Scientist: The target is the cell division protein ZapA from Thermosipho, possibly just one domain of it: MIKKRFNINGRNYIVESDSDEKILDYIEKRIKELNEKYEELSSTDERFLVMLCELIEREYYLTEKINEILKRLNDLEERSLEDRSI

The starting binder is an antibody Fv: VH: EVQLLESGGGLEQPGGSLRLSCVVSGFDFSLSSMNWVRQAPGKGLEWVAIIGPTISYTYHADSVKGRFTISRDDSKNTLFLQMNNLRAEDTAVYYCTTGRLGPGFDHMEFWGQGTLVTVSS VL: DIVMTQSPLSLPVSPGEPASISCRSTQSLERVDGNKLDWYLQKPGQSPQLLIYLASNRASGVPDRFSGSGSGTYFTLKISRVEAEDFGVYYCVQHKLIRHTFGQGTKLEIK

Modelled complex:
Amino acid sequence: MIKKRFNINGRNYIVESDSDEKILDYIEKRIKELNEKYEELSSTDERFLVMLCELIEREYYLTEKINEILKRLNDLEERSLEDRSI
Amino acid sequence: EVQLLESGGGLEQPGGSLRLSCVVSGFDFSLSSMNWVRQAPGKGLEWVAIIGPTISYTYHADSVKGRFTISRDDSKNTLFLQMNNLRAEDTAVYYCTTGRLGPGFDHMEFWGQGTLVTVSS
Amino acid sequence: DIVMTQSPLSLPVSPGEPASISCRSTQSLERVDGNKLDWYLQKPGQSPQLLIYLASNRASGVPDRFSGSGSGTYFTLKISRVEAEDFGVYYCVQHKLIRHTFGQGTKLEIK
């Protein structure tokens, strides 16, 4: 069980997790980066909302890119199987 | 092909208003931030404002804060800049910009041709 | 506020010679997903065009003679052999913070 301390908009949050420490360190660094990016939003709720929306928007974008790659790979596999058919 | 087309520039008097538009084609900008950047005659580039994608938080340069308002209409692929209480120092070519790297990357990959705003007595 | 400082402000060069332009920031531009520093070229009478993004990645259609390097607070754009179409004003810009800031520009001009 690992404990991490996150500082967001001047507040400290303690999170306990049994996750890999590399993943927790990455999360800590990303939260710090987003908090700094949006430092002019003084409302904690607005800052959290904007930070969360950026992450979810990025997730959606990456999911769409992955789906495009998978479709392309499936199309190439289908062509390869058709070319080898008798 | 991605194209950005600015319009709405012109000659105005100090204290007047203009509304700039930027229509984007060949690119779905719904997950991209959008910027206005200006260039006064013979001068360098100056960032003016940015608007985020889905939660449309806006940020403006101090030189225009309270006078200019950035907005977007994703259903029309259009970015706007409402310019109120114009000053002579607002005289510039205004460019709109966006990028393809997606959320979290607010880089300015695509630029329009610019629209000239002239503010003089 | 992140201030971006370019050097030199004017760079006379003959076609075929190399060119090097630097950009310094008052804060580190480094993030987990790259350095938030881009390079642009504005040719006479044209809009700016992206050359290098995230310090070192060439934008689509940009020739191999352009390269970007650096991290943190110091960045360099290099042109291995300047061609006639490369003359114009070069800008660096940071987008680490939501407020973008440009360098003052470097004019690459014929010697």

Where do they meet?

Colleague: Every structure and binding effect here is computed, not measured in a laboratory. HC and LC mark the binder's heavy and light chains, each numbered sequentially, and unprefixed residues are the target's. The site is mostly helical and rich in charge. The HC loops cover Val50, Cys53, Glu57, Arg58, Tyr60 and Tyr61, while the LC loops run from Tyr26 to Glu40.

Scientist: In CDR-L3, LC Leu97 rests against Glu36. Does LC Leu97→Lys damage the interface?

Colleague: No, predicted binding holds about level, and the start remains our working design. The lysine forms a salt bridge with Glu39, which may simply offset the lost packing.

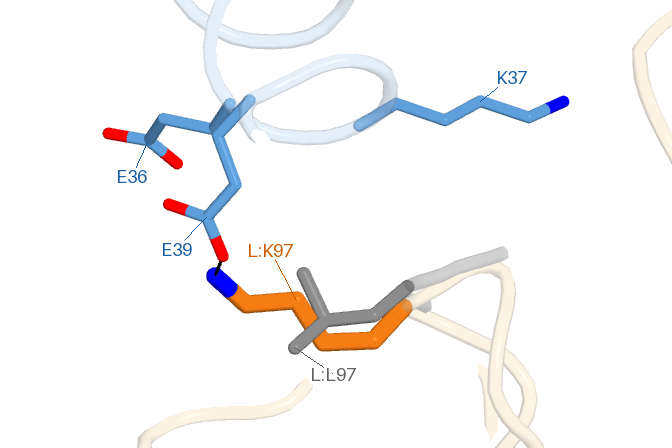
LC Leu97→Lys, with the old side chain gray, the new one orange, and target Glu36, Lys37 and Glu39 blue. Throughout, dashed lines are the polar contacts of just the one model drawn; the discussion ignores those that don't recur across predictions.

Scientist: HC Leu101 in CDR-H3 makes a backbone hydrogen bond to Arg58. Is HC Leu101→Met worth pursuing?

Colleague: Not for binding, which is predicted to be about unchanged, so leucine stays. Methionine keeps the same bond, which needs no particular side chain.

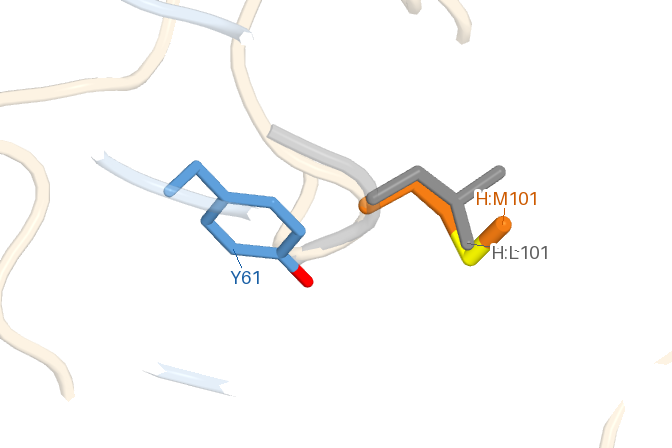
HC Leu101→Met beside target Tyr61.

Scientist: LC Arg31 in CDR-L1 lies against Glu33 and pairs with Glu36. Would you expect LC Arg31→Ser to destabilise the complex?

Colleague: No, the complex is predicted to be stabilised, and this becomes the working design. Serine hydrogen-bonds to Glu33, and LC Asp33 gains a salt bridge with Arg30. The smaller residue may let the loop settle more favorably, although LC Asp33 also approaches Glu33 and LC Lys36 approaches Arg58, bringing like charges together.

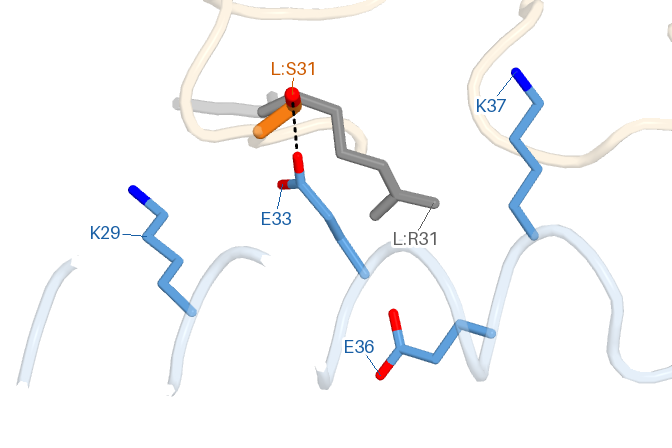
LC Arg31→Ser with target Lys29, Glu33, Glu36 and Lys37.

Scientist: HC Pro103 in CDR-H3 nestles against Glu57, Arg58 and Tyr61. Is it correct to say that HC Pro103→Arg outperforms the working design?

Colleague: No, it underperforms in the predictions and is dropped. Arginine finds no lasting contact, though HC Leu101 now touches Tyr61 and HC Phe105 touches Arg58. A long, flexible side chain probably cannot reproduce the compact ring's fit.

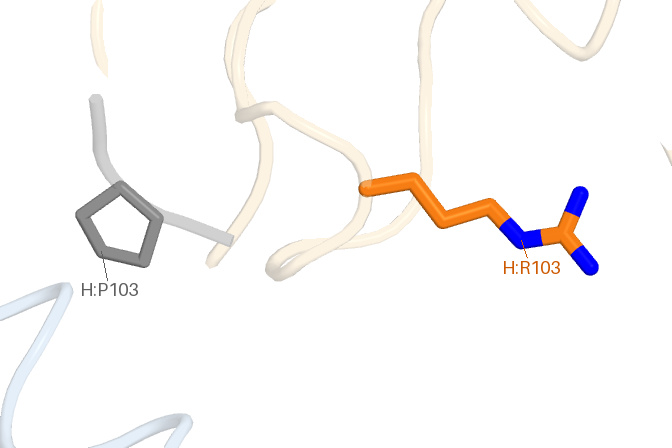
HC Pro103→Arg, with the old binder laid onto the new pose and no target residue close enough to draw.

Scientist: Does replacing that same ring with a neutral residue, HC Pro103→Gln, harm the interface?

Colleague: Yes, predicted binding suffers, so proline stays. Glutamine also fails to engage the target, and HC Leu31 loses contact with Tyr61. That suggests the problem goes beyond charge, to the loss of proline's packing or its restraint on the loop.

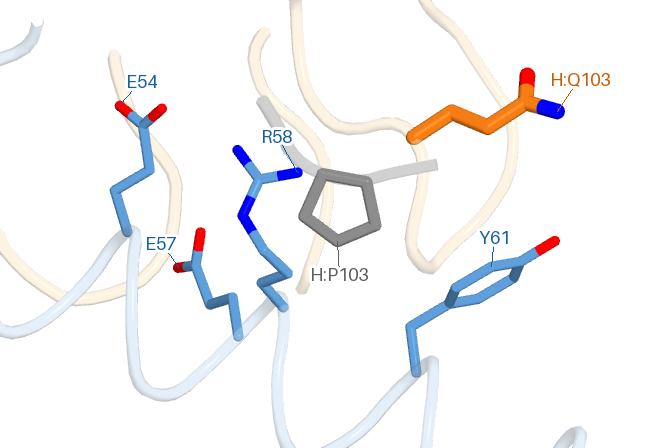
HC Pro103→Gln with target Glu54, Glu57, Arg58 and Tyr61.

Scientist: In CDR-H2, HC Thr54 touches Glu57 and hydrogen-bonds to it through backbone and side chain, while HC Ser56 has no regular partner. Is HC Thr54→Lys with HC Ser56→Leu worth pursuing?

Colleague: No, that mutant is predicted to bind worse and is set aside. Lysine keeps the packing and backbone bond but loses the side-chain bond without gaining a salt bridge. Leucine makes no stable contact. Either mutation could be responsible.

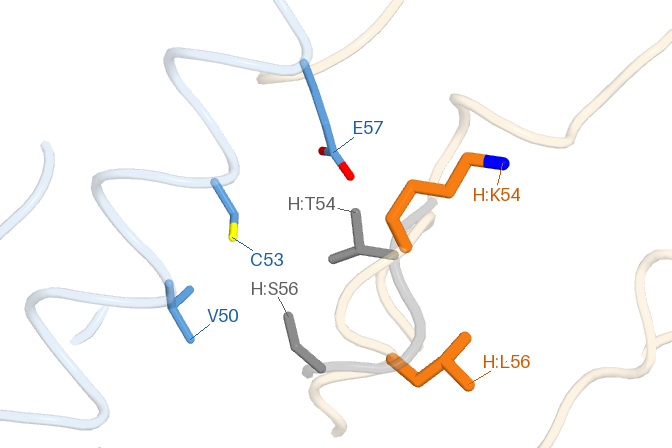
HC Thr54→Lys and HC Ser56→Leu with target Val50, Cys53 and Glu57.

Scientist: LC Lys96 in CDR-L3 pairs with Glu36. Would LC Lys96→Arg, together with HC Thr54→Ala at the Glu57 contact, destabilise the complex?

Colleague: No, computed stability stays about the same, and neither is adopted. Alanine only grazes Glu57, while arginine keeps the Glu36 bridge and adds packing against Glu33. A loss and a gain may cancel, or both may matter little.

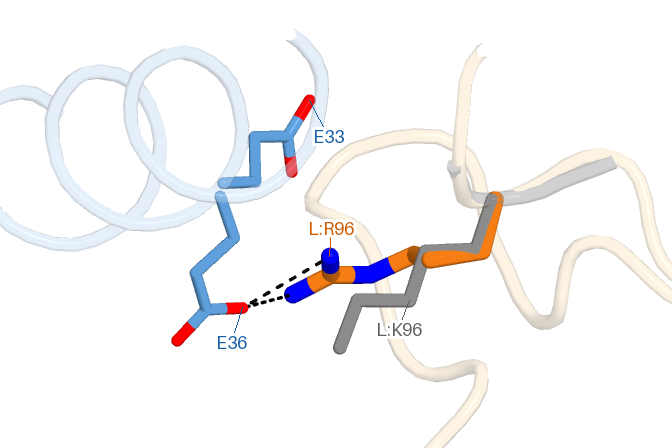
LC Lys96→Arg with target Glu33 and Glu36.

Scientist: LC Val32 in CDR-L1 sits against Tyr26, Lys29, Arg30 and Glu33, with a backbone bond to Glu33. Does LC Val32→Leu, combined with LC Leu97→Lys at the Glu36 contact, outperform the working design?

Colleague: It does in the predictions, and both are carried forward. Leucine keeps valine's contacts and lysine bridges to Glu39, although LC Ser31 loses its bond to Glu33 and LC Lys96 its bridge to Glu36. The lysine alone was neutral, hinting that the larger leucine fills this patch better. But that comparison predates LC Ser31, so the mutations could be cooperating.

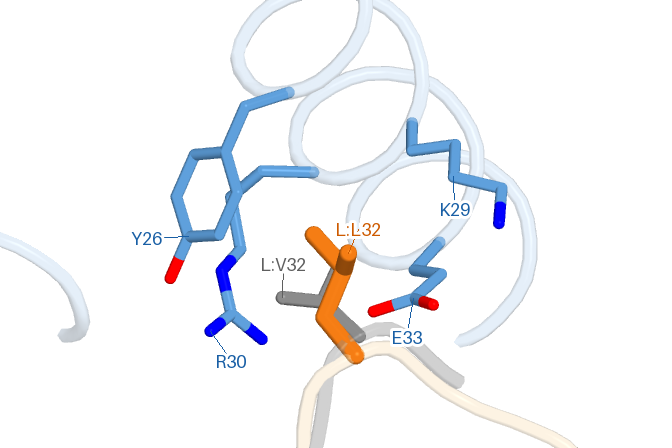
LC Val32→Leu with target Tyr26, Lys29, Arg30 and Glu33.

Scientist: HC Gly52 in CDR-H2 has no persistent target contact. Can you tell me whether HC Gly52→Arg damages the interface?

Colleague: It is predicted to benefit binding, and it joins the working design. Arginine lies against Tyr38 and Val50, hydrogen-bonds to Tyr38 and forms a salt bridge with Glu57. HC Tyr57 shifts from Tyr38 to Leu41 and Val50, and HC Thr54 loses its backbone bond. Arginine probably fills unused space, its stem supplying packing and its tip a complementary charge.

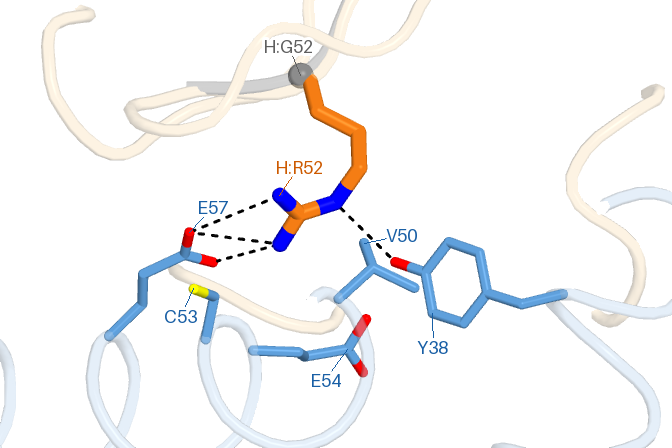
HC Gly52→Arg with target Tyr38, Val50, Cys53, Glu54 and Glu57.

Scientist: HC Tyr59 in CDR-H2 leans on Glu40, and LC Ser31 now just brushes Lys29 and Glu33. Is HC Tyr59→Met with LC Ser31→Arg worth pursuing?

Colleague: No, modelled binding is worse, so neither is kept. Methionine still touches Glu40, and arginine regains its Glu33 packing and Glu36 bridge. Among other shifts, LC Asp33 loses its bridge to Arg30. That fits the earlier preference for serine, though methionine may share the blame.

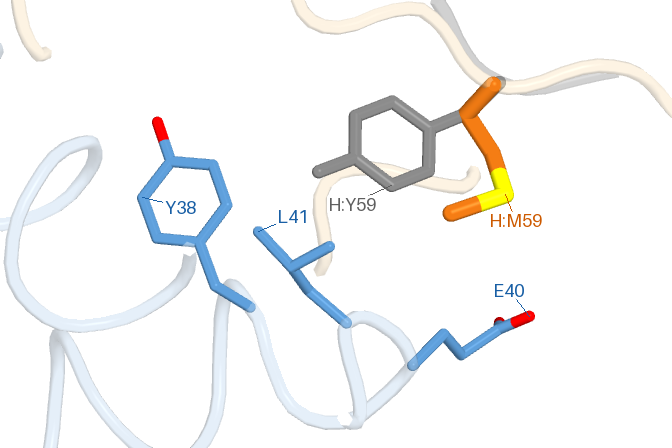
HC Tyr59→Met with target Tyr38, Glu40 and Leu41.

Scientist: HC Asp106 in CDR-H3 forms a salt bridge with Lys37. Would you expect HC Asp106→Tyr to destabilise the complex?

Colleague: Yes, that is the prediction, so aspartate stays. Tyrosine lies against Lys37 and hydrogen-bonds to it, but those neutral contacts apparently cannot replace the charge pair.

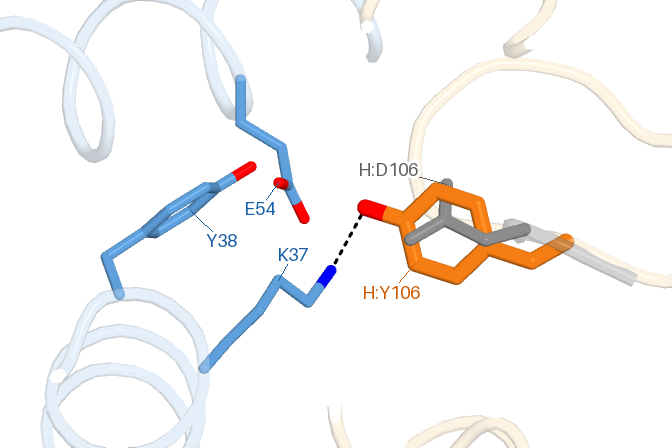
HC Asp106→Tyr with target Lys37, Tyr38 and Glu54.

Scientist: HC Leu101 now only skims Tyr61, while LC Asp33 in CDR-L1 bridges to Arg30 and Arg58 and sits near Glu33. Does HC Leu101→Arg with LC Asp33→Phe outperform the working design?

Colleague: No, it is predicted to underperform, and both are dropped. HC Arg101 and HC Pro103 make backbone bonds to Arg58. Phenylalanine rests on Arg30, but the salt bridges vanish and LC Leu32 loses its packing against Glu33. Removing an acid from between arginines is a plausible cost, though this mutant doesn't isolate it.

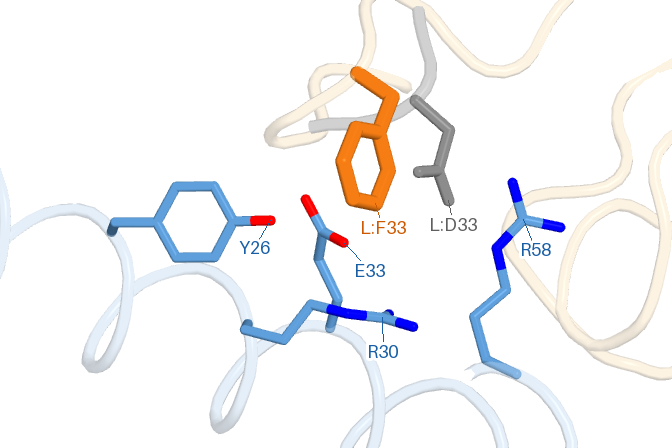
LC Asp33→Phe with target Tyr26, Arg30, Glu33 and Arg58.

Scientist: HC Ile55 in CDR-H2 contacts Cys53, and LC Ile98 in CDR-L3 contacts Lys37. Does HC Ile55→Lys with LC Ile98→Val damage the interface?

Colleague: Yes, binding is expected to suffer, so both isoleucines stay. Lysine lets go of Cys53, while valine keeps Lys37 and adds Tyr38. HC Arg100 also loses a backbone bond to Tyr61. Putting a charge at a nonpolar contact may be the trouble, but the effects cannot be separated.

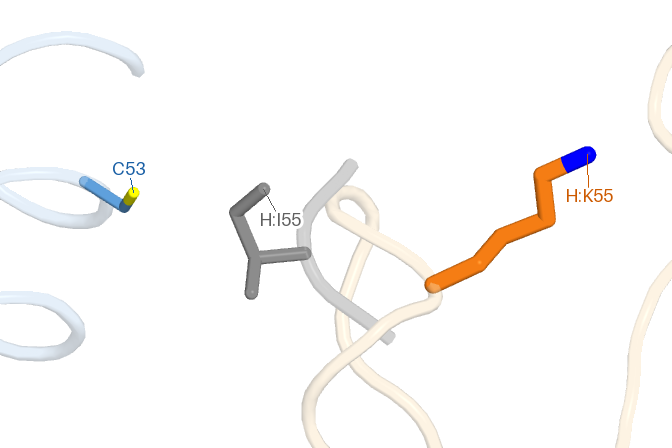
HC Ile55→Lys beside target Cys53.

Scientist: HC Leu31 in CDR-H1 lies against Tyr60 and Tyr61. Is the HC Leu31→Arg mutant worth pursuing?

Colleague: No, it is predicted to bind worse and is left behind. Arginine trades those rings for a salt bridge with Glu64, and the HC Arg100 bond to Tyr61 disappears. Covering the aromatic surface is probably worth more than the new charge pair.

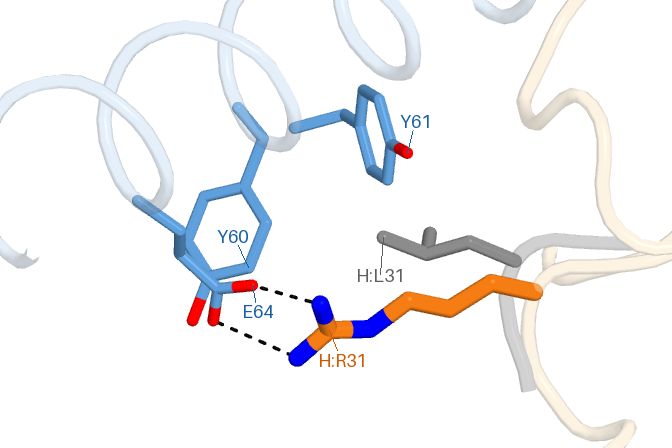
HC Leu31→Arg with target Tyr60, Tyr61 and Glu64.

Scientist: HC Pro53 in CDR-H2 makes only glancing contact with Glu57. Would HC Pro53→Ser destabilise the complex?

Colleague: Yes, the modelled complex is less stable, so proline remains. Serine's contact is just as faint and doesn't explain it. However, neighboring HC Arg52 loses its packing against Tyr38 and Val50 while gaining a bridge to Glu54. Proline may shape the loop that positions that arginine.

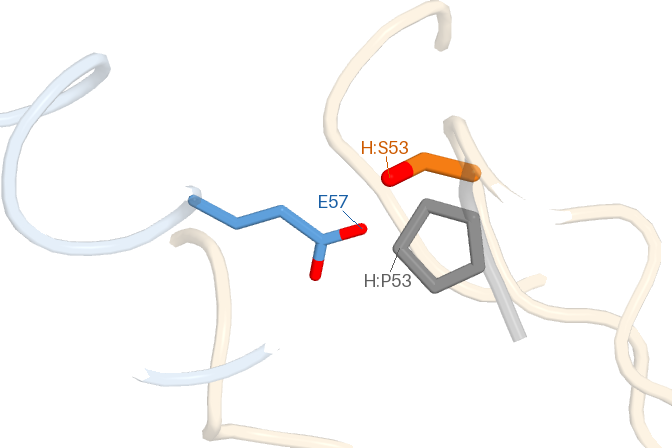
HC Pro53→Ser beside target Glu57.

Scientist: HC Tyr59 still rests on Glu40. Is it correct to say that HC Tyr59→Arg outperforms the working design?

Colleague: No, predicted performance is on par, and tyrosine stays. Arginine keeps the packing and adds a salt bridge with Glu40 and a hydrogen bond to its backbone, while HC Tyr57 moves from Val50 to Tyr38. That shift, or the cost of stripping water from the charges, may cancel the gain.

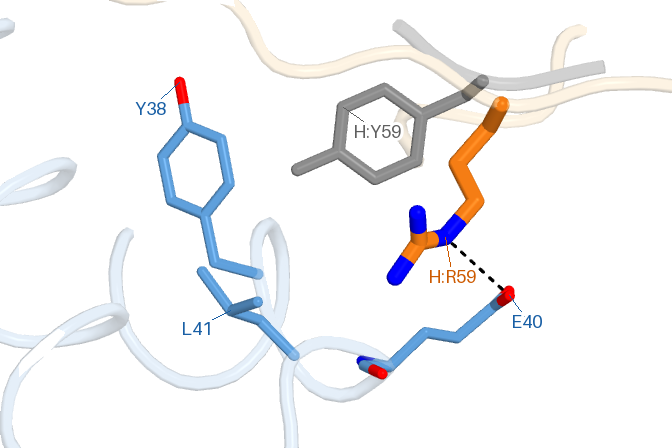
HC Tyr59→Arg with target Tyr38, Glu40 and Leu41.

Scientist: Which design is best overall?

Colleague: The one carrying LC Arg31→Ser, LC Val32→Leu, LC Leu97→Lys and HC Gly52→Arg. It is predicted to bind far better than the start, with moderate confidence in the modelled interface. Its sequence is: VH: EVQLLESGGGLEQPGGSLRLSCVVSGFDFSLSSMNWVRQAPGKGLEWVAIIRPTISYTYHADSVKGRFTISRDDSKNTLFLQMNNLRAEDTAVYYCTTGRLGPGFDHMEFWGQGTLVTVSS VL: DIVMTQSPLSLPVSPGEPASISCRSTQSLESLDGNKLDWYLQKPGQSPQLLIYLASNRASGVPDRFSGSGSGTYFTLKISRVEAEDFGVYYCVQHKKIRHTFGQGTKLEIK

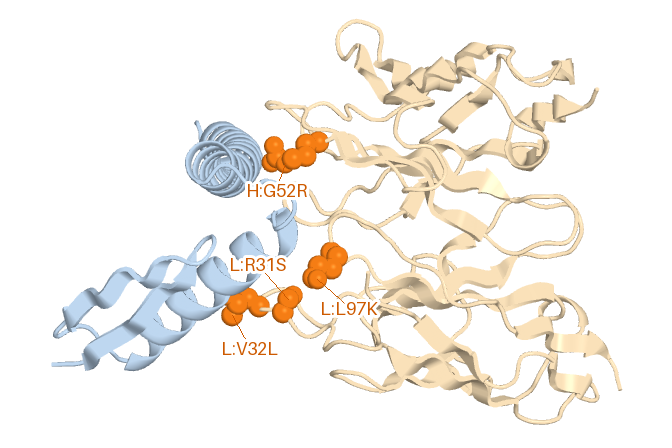
The whole final complex, with the target pale blue, the binder pale orange and the side chains that differ from the start as orange spheres.

Scientist: So what does this target want from a binder?

Colleague: The predictions favor nonpolar packing combined with well-placed charges. The packing comes from HC Leu31 on Tyr60 and Tyr61, HC Pro103 against Glu57, Arg58 and Tyr61, and probably HC Ile55 on Cys53 and LC Leu32 near Tyr26. The favored charges are HC Arg52 reaching Glu57 beside Tyr38, HC Asp106 facing Lys37, and probably LC Asp33 between Arg30 and Arg58. A small LC Ser31 and a rigid HC Pro53 seem to support their neighbors, while HC Tyr59 tolerates arginine and HC Leu101 tolerates methionine.

They argue against replacing those prolines, swapping those aspartates for aromatic residues, or trading HC Leu31's packing for a charge. An extra salt bridge to Glu39, Glu40 or Glu64 brings no predicted gain by itself. The added charge that helps on its own is the one that also brings new packing.